Designing a minibinder against a TonB C-terminal domain

The target is a TonB C-terminal domain-containing protein from Mesorhizobium, possibly just one domain of it.

Target sequence: MRAVVVLGLIICAGTARASELEVLLSEKIGGCLVIPVDIATPFKVTFEVTLDKADKAQTVAVVAYEPLSESMAKAAPILAHGVKRCWPQGIKTNPVRFTFSMDE

Starting 75-residue minibinder: QPRIQYYFNADSEPGRRFQRRLRRLARRRGLDSVPALLAEIGASEEPDPDPPPDLDGRLRRLTISPADMAAVRAA

Folding the sequences together gives this model.
Amino acid sequence: MRAVVVLGLIICAGTARASELEVLLSEKIGGCLVIPVDIATPFKVTFEVTLDKADKAQTVAVVAYEPLSESMAKAAPILAHGVKRCWPQGIKTNPVRFTFSMDE
Amino acid sequence: QPRIQYYFNADSEPGRRFQRRLRRLARRRGLDSVPALLAEIGASEEPDPDPPPDLDGRLRRLTISPADMAAVRAA
């Protein structure tokens, strides 16, 4: 679509914002999370985070994870605890849905 | 390579399996102990200073590079 260049110039505000937020969260959360030794890479976990009035993480729910394994089922809630602890300042979007992935 | 933080429950079967792999890797490299292995590769292991709210076990924090982690998993 010719709008690809326009989207690039406009920064595809909606799409770029979603992708930009996910990249930011992956970087901030990834630098803080502690990973269970018993899950294999690659893996992905999708979280939904609700914020309180002070923009701190109030709840972190596990929406999905891959692979669908027993080890991931046990690890995902523990990773959610880590996401809450590691939640960065300044995120205004509520709720926030993002996927954390680790390839190695 | 940057080191990654990992954890395991020393009182769980997956945690004990992981500890056995650490010991096996140390032996494979001719080292007398896991602390000696960790010192050689620049990794560390300590009681988890900020464990999740789980009162059922001893959580250990391991800080290690991805390459060294792969070696442990292969041991």
């Amino acid at each position: 679509m010719r709008a690809v260049v326009v989207l690039g110039l406009i920064i595809c505000a909606g799409t770029a914002r979603a992708s930009e937020l996910e990249v930011l969260l992956s970087e901030k959360i990834g630098g803080c999370l502690v990973i269970p030794v018993d899950i294999a890479t690659p893996f992905k976990v999708t979280f939904e985070v609700t914020l309180d009035k002070a923009d701190k993480a109030q709840t972190v729910a596990v929406v999905a994870y891959e692979p669908l394994s027993e080890s991931m089922a046990k690890a995902a809630p523990i990773l959610a605890h880590g996401v809450k602890r590691c939640w960065p300042q300044g995120i205004k979007t509520n709720p926030v849905r993002f996927t954390f992935s680790m390839d190695e | 390579q940057p080191r990654i933080q990992y954890y395991f429950n020393a009182d769980s079967e997956p945690g004990r399996r992981f500890q056995r792999r650490l010991r096996r890797l140390a032996r494979r490299r001719g080292l007398d102990s896991v602390p000696a292995l960790l010192a050689e590769i620049g990794a560390s292991e300590e009681p988890d200073p900020d464990p999740p709210p789980d009162l059922d076990g001893r959580l250990r924090r391991l800080t290690i590079s991805p390459a060294d982690m792969a070696a442990v998993r292969a041991a």

The site centres on the target's loop from Leu33 to Ile39, with the helical Ile78, His81 and Arg85 and the strand residue Met102 nearby. The binder's first strand lies along this loop, backbone to backbone.

All structures and binding changes here come from computer prediction, not the laboratory. Each candidate adds mutations to the baseline, the best binder so far.

Problem: The binder's strand residue Phe8 rests on target Val37, and its helical Pro14 grazes target Asp38. Is predicted binding lost with F8M and P14E?

Solution: Yes, it declines, so the baseline stays. Met8 still meets Val37. Glu14 forms a salt bridge with target Lys74 but sits near the like-charged Asp38, which may cancel the benefit. Contacts with target Met102 and His81 also disappear.

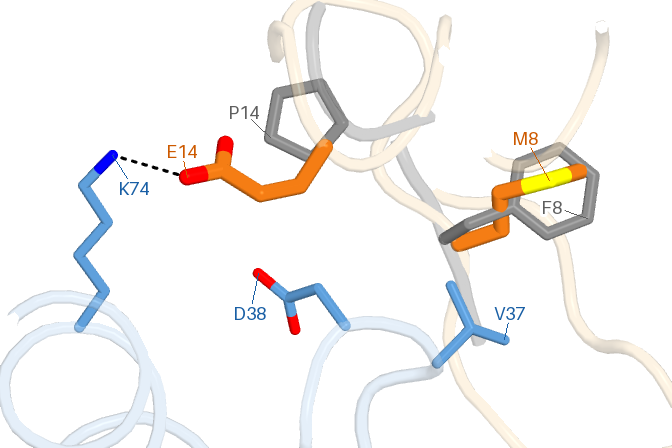
P14E and F8M beside target Val37, Asp38 and Lys74, with old side chains gray, new ones orange and target residues blue. Here and below, any dashes link polar atoms that lie close in one sampled model; the text goes by what most predictions agree on, which may be fewer bonds.

Problem: In the binder's strand, Ile4 touches target Met102, while Gln5 touches target Val34 and hydrogen-bonds to the Ile35 backbone. Loop residue Arg58 has no steady contact. Do I4K, Q5P and R58V improve predicted recognition of the target?

Solution: No, it worsens sharply, and no reliable complex emerges. Proline may distort the pairing strand, though the other mutations could contribute.

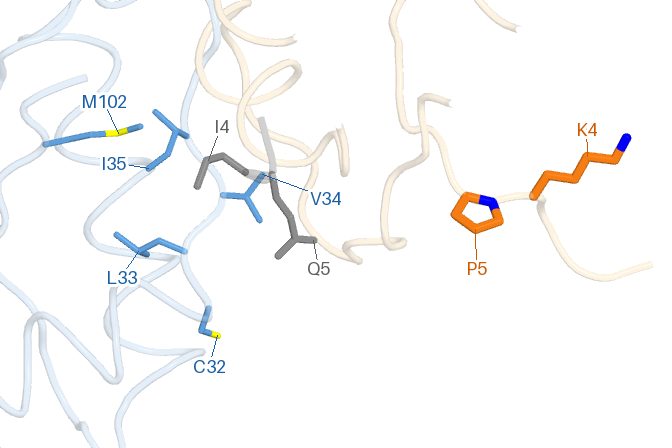
Q5P and I4K, overlaid on the earlier pose, with target Cys32, Leu33, Val34, Ile35 and Met102.

Problem: Binder Tyr7 covers target Val34, Ile35, Pro36 and Ile78 and pairs with the loop's backbone. In the binder's helices, Phe18 touches target Val37, and Arg73 hydrogen-bonds to the backbone of Val37 and Ile39. Would Y7R, F18Y and R73G likely compromise the binder's hold?

Solution: Yes, severely, in the prediction, which leaves the binder's position uncertain. Arg7 would bring charge to a greasy patch, and Gly73 has no side chain to donate hydrogen bonds.

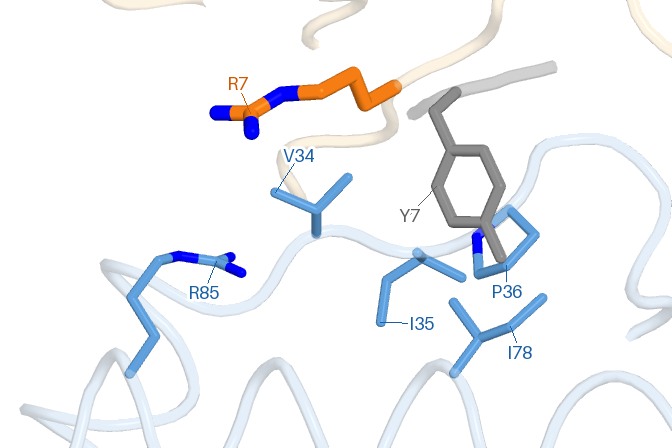
Y7R with target Val34, Ile35, Pro36, Ile78 and Arg85.

Problem: Binder Gln5, Phe18 and loop residue Pro53 lie against target Val34, Val37 and His81, respectively. Is the Q5L, F18K, P53K variant a predicted improvement over the baseline?

Solution: No, it is a long step backward, with no trustworthy arrangement. Lysine is plausibly a poor substitute for a ring beside the nonpolar Val37, but its effect is not isolated.

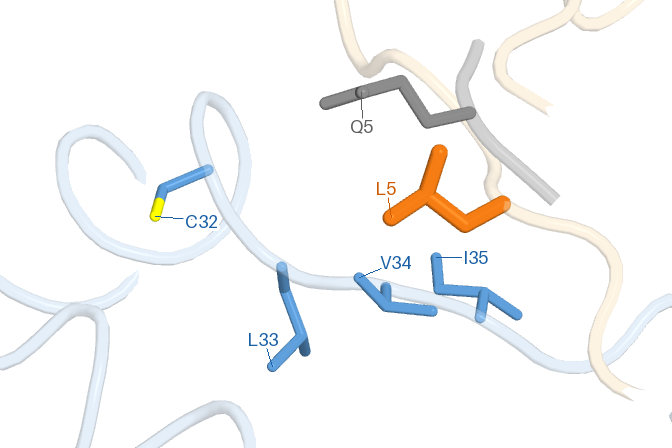
Q5L with target Cys32, Leu33, Val34 and Ile35.

Problem: Binder Tyr7 pairs with the backbone of target Ile35 and Val37, and binder Phe18 touches Val37. If Y7P and F18E were the only differences from the baseline, would predicted binding remain the same?

Solution: No, it would fall steeply, and the binder finds no convincing placement. Proline lacks the backbone NH used in strand pairing, and glutamate probably suits Val37 poorly.

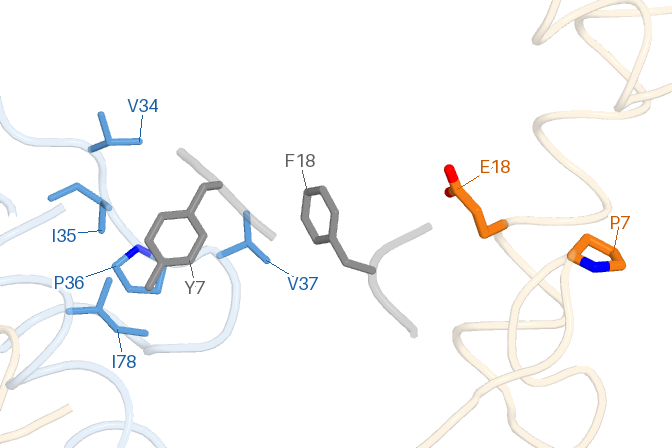
Y7P and F18E, overlaid on the earlier pose, with target Val34 to Val37 and Ile78.

Problem: The binder's terminal Gln1 has no steady partner, its Tyr6 touches target Ile35, Val37 and Met102, and its Tyr7 reaches from the target's loop to Ile78. Is modelled binding lost with Q1M, Y6A and Y7V?

Solution: Yes, it declines greatly. Met1 finds no partner, Ala6 only brushes the loop, and Val7 keeps the backbone bonds but packs against Val34 alone. Binder Met69 and Arg73 also lose Val37. Pairing seems insufficient without larger side chains.

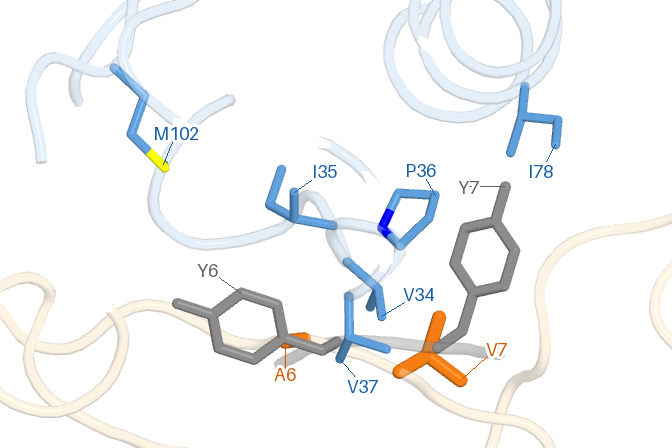
Y7V and Y6A with target Val34 to Val37, Ile78 and Met102.

Problem: Binder Tyr6 and Tyr7 flank the target's loop, and Arg73 bonds to its backbone. Do Y6L, Y7F and R73N confer better predicted recognition?

Solution: No, it becomes far worse, with no dependable complex. Asparagine may be too short to reach the loop, and leucine may not fill the space a tyrosine ring leaves.

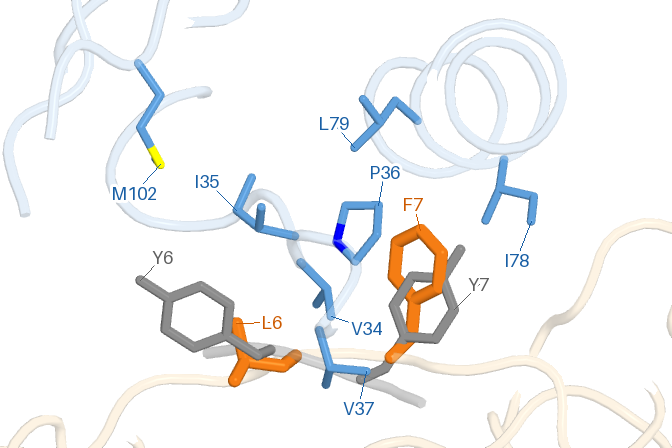
Y7F and Y6L with target Val34 to Val37, Ile78, Leu79 and Met102.

Problem: Binder Tyr7 touches target Val34, Ile35, Pro36 and Ile78, and Met69, in the binder's third helix, touches target Val37. Would Y7M and M69L likely compromise the hold?

Solution: Unlikely; the hold is predicted to tighten, and both mutations enter the baseline. Met7 keeps the backbone bonds and packs against Val34 and Pro36. Leu69 has no steady contact, but binder Leu55 now reaches Ile78. Flexible methionine may make room for it.

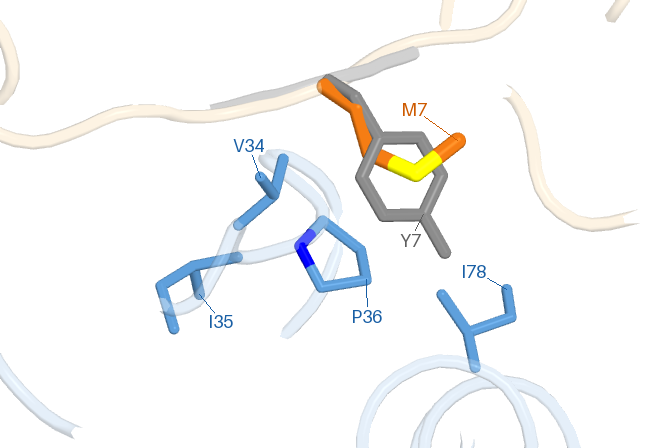
Y7M with target Val34, Ile35, Pro36 and Ile78.

Problem: In the binder's long loop, Pro52 skims target Ile78 and His81, and Leu55 rests on Ile78. Is the P52N, L55F variant a predicted improvement?

Solution: No, it is a step backward. Phe55 still meets Ile78, while Asn52 has no steady contact. Losing proline may loosen the loop.

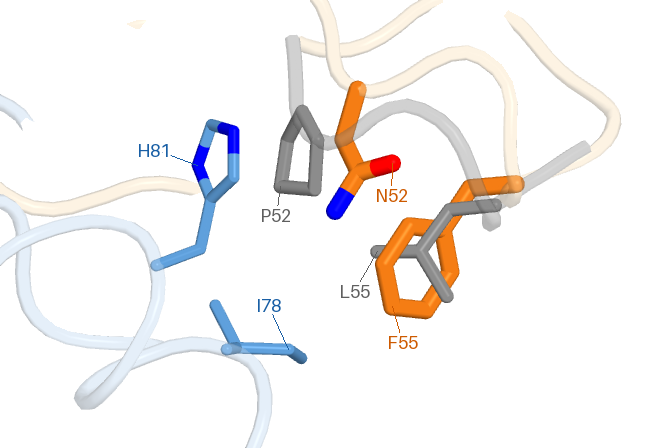
L55F and P52N with target Ile78 and His81.

Problem: Binder Phe8 touches target Val37, and binder Pro53 touches target His81. With only F8L and P53A, would computed binding remain the same?

Solution: No, it would decrease greatly, leaving no reliable placement. Both side chains shrink, perhaps removing support at two parts of the site.

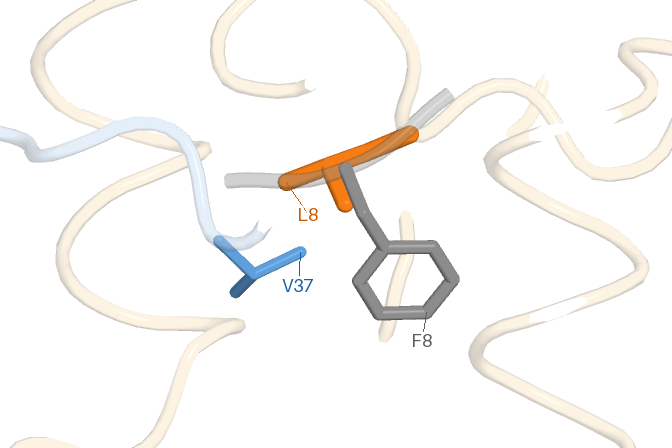
F8L, overlaid on the earlier pose, with target Val37.

Problem: In this baseline, binder Ile4 only grazes target Met1 and Ile35, loop residue Ser65 has no steady contact, and Arg73 bonds to the backbone of target Val37 and Ile39. Is predicted binding lost with I4M, S65T and R73K?

Solution: No, it is gained, and all three carry forward. Met4 reaches target Met102, possibly through its extra length. Lys73 preserves both bonds, and Thr65 has no steady partner. Binder Gln1 also gains a hydrogen bond to target Glu104, and Leu69 settles on Val37.

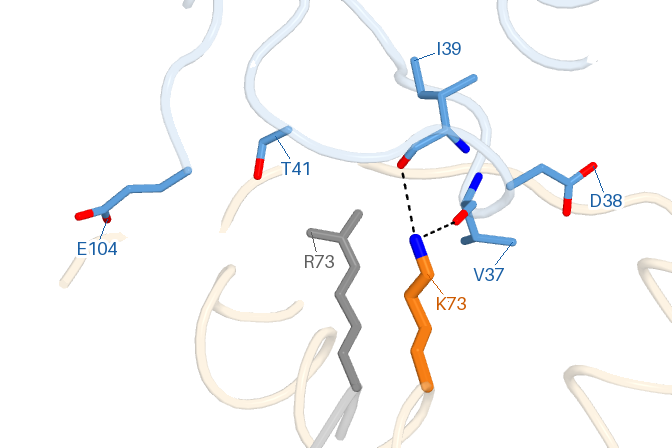
R73K with target Val37, Asp38, Ile39, Thr41 and Glu104.

Problem: Binder Gln1 bonds to target Glu104, loop residue Asp50 forms a salt bridge with target Arg85, and second-strand Leu62 brushes target Val37. Do Q1M, D50E and L62F improve predicted recognition?

Solution: No, it worsens. Met1 loses its partner, and Glu50 hardly reaches Arg85. These polar losses apparently outweigh Phe62 packing against Val37 and a new bond from binder Gln5 to the backbone of target Cys32.

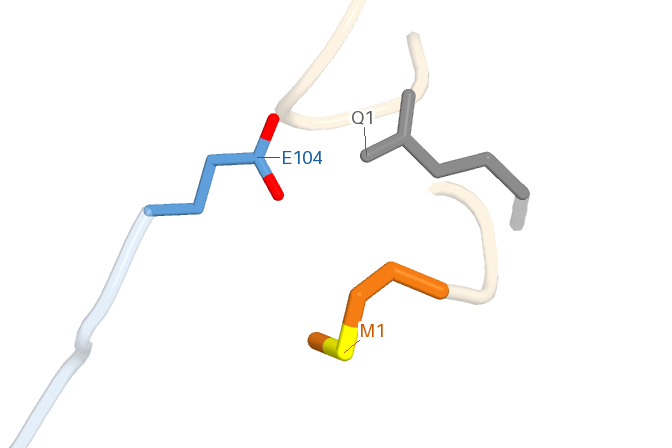
Q1M with target Glu104.

Problem: Binder Tyr6 touches target Ile35, Val37 and Met102, Phe18 touches Val37, and third-helix Pro66 lies against target Glu104. Would Y6T, F18K and P66I likely compromise the hold?

Solution: Yes, badly, according to a prediction that yields no convincing complex. Removing two aromatic rings around Val37 is a plausible cause.

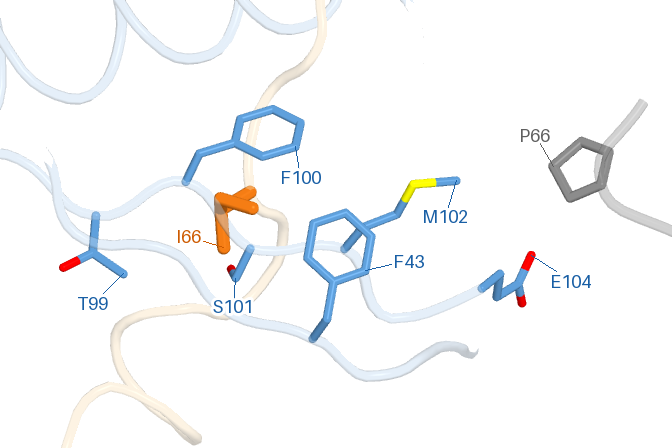
P66I, overlaid on the earlier pose, with target Phe43, Thr99 to Met102 and Glu104.

Problem: Binder Met7 rests on target Val34 and Pro36, and Leu55 on target Ile78. Is the M7I, L55D variant a predicted improvement?

Solution: No, it is a large step backward. Ile7 keeps Val34 and the backbone bonds but misses Pro36, as Val7 does. Asp55 leaves Ile78, and binder Pro53 leaves target His81. Early branching at position 7 and charge at 55 probably both fit poorly.

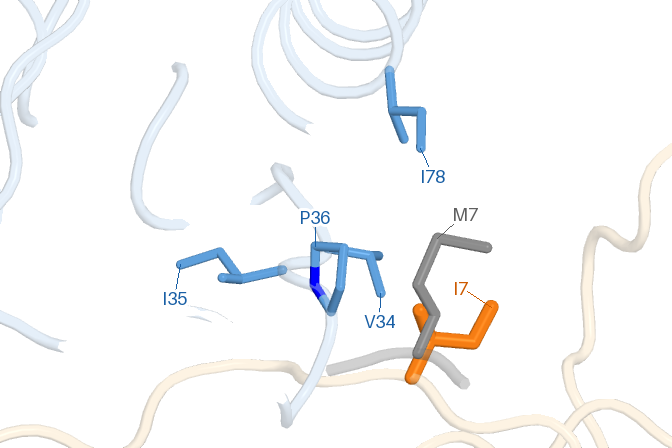
M7I with target Val34, Ile35, Pro36 and Ile78.

Problem: Binder Pro14 and Leu62 skim target Asp38 and Val37, respectively, and Pro52 now rests on target His81. With only P14I, P52Y and L62Y, would predicted binding remain the same?

Solution: No, it would decrease. Ile14 packs against Asp38, Tyr52 covers target Ile78 and His81, and new hydrogen bonds reach target Cys32 and His81. However, Tyr62 has no steady contact and binder Met7 loses target Pro36. The contacts do not clearly explain the decline.

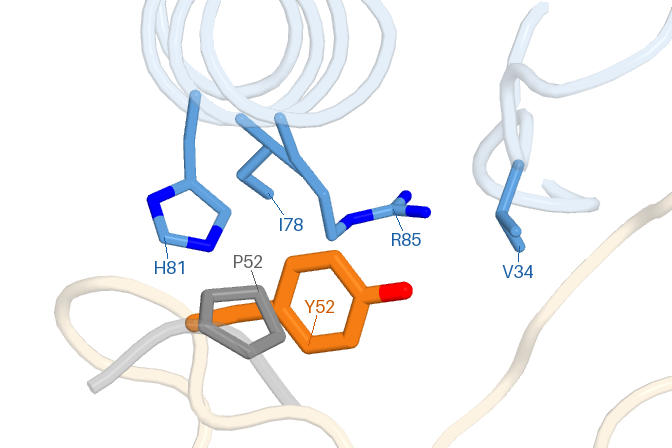
P52Y with target Val34, Ile78, His81 and Arg85.

Problem: Binder Tyr6 touches target Ile35, Val37 and Met102, Pro52 touches target His81, and neighbouring Pro51 has no steady contact. Is modelled binding lost with Y6A, P51V and P52S?

Solution: Yes, it declines steeply, and the binder's position becomes uncertain. Alanine probably leaves a gap, and losing two prolines may slacken the binder's loop.

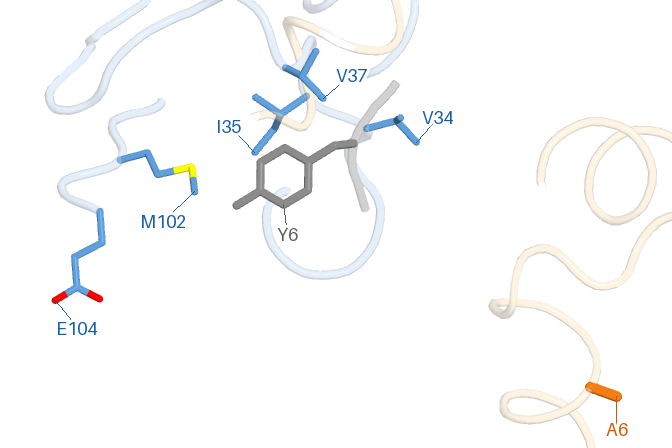
Y6A, overlaid on the earlier pose, with target Val34, Ile35, Val37, Met102 and Glu104.

Problem: Binder Gln5 and second-strand Arg61 both touch target Val34, with Arg61 close to the like-charged target Arg85. Binder Arg58 has no steady contact. Do Q5K, R58D and R61Y improve predicted recognition?

Solution: Yes, it improves, and all three are kept. Lys5 and Tyr61 retain Val34, Lys5 still pairs with target Ile35, and Asp58 has no steady partner. Binder Asp48 meets Val34 and takes over the Arg85 salt bridge from Asp50, whose backbone now bonds to target His81 as Pro53 leaves it. Less positive charge near Arg85 may help.

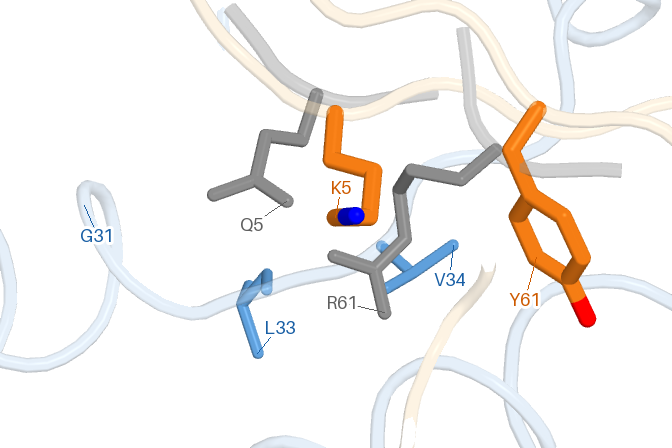
Q5K and R61Y with target Gly31, Leu33 and Val34.

This candidate is the best overall, with a confidently modelled interface and far better predicted binding than the start. It carries I4M, Q5K, Y7M, R58D, R61Y, S65T, M69L and R73K.

Final sequence: QPRMKYMFNADSEPGRRFQRRLRRLARRRGLDSVPALLAEIGASEEPDPDPPPDLDGDLRYLTITPADLAAVKAA

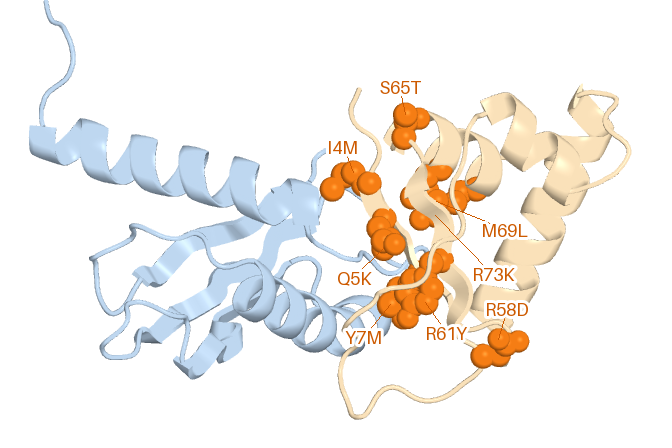
The final complex, with the target pale blue, the binder pale orange and side chains that differ from the start as orange spheres.

What does this target want? Because mutations always come in groups, individual preferences are inferences. The predictions favor a strand whose positions 5 and 7 pair with the backbone of target Ile35 and Val37. They favor methionine at binder position 4 for target Met102, and at 7 for target Val34, Pro36 and Ile78. Around target Val37, they favor aromatic rings at binder positions 6, 8 and 18, plus a long hydrogen-bond donor at 73.

At the edges, they favor binder Gln1 near target Glu104, Pro52 on target His81, Leu55 on target Ile78, Tyr61 on target Val34, and Asp48 and Asp50 facing target Arg85. They disfavor proline in the pairing strand, smaller side chains at 6, early branching at 7, charge at 7, 18 or 55, and like charges beside target Asp38 or Arg85.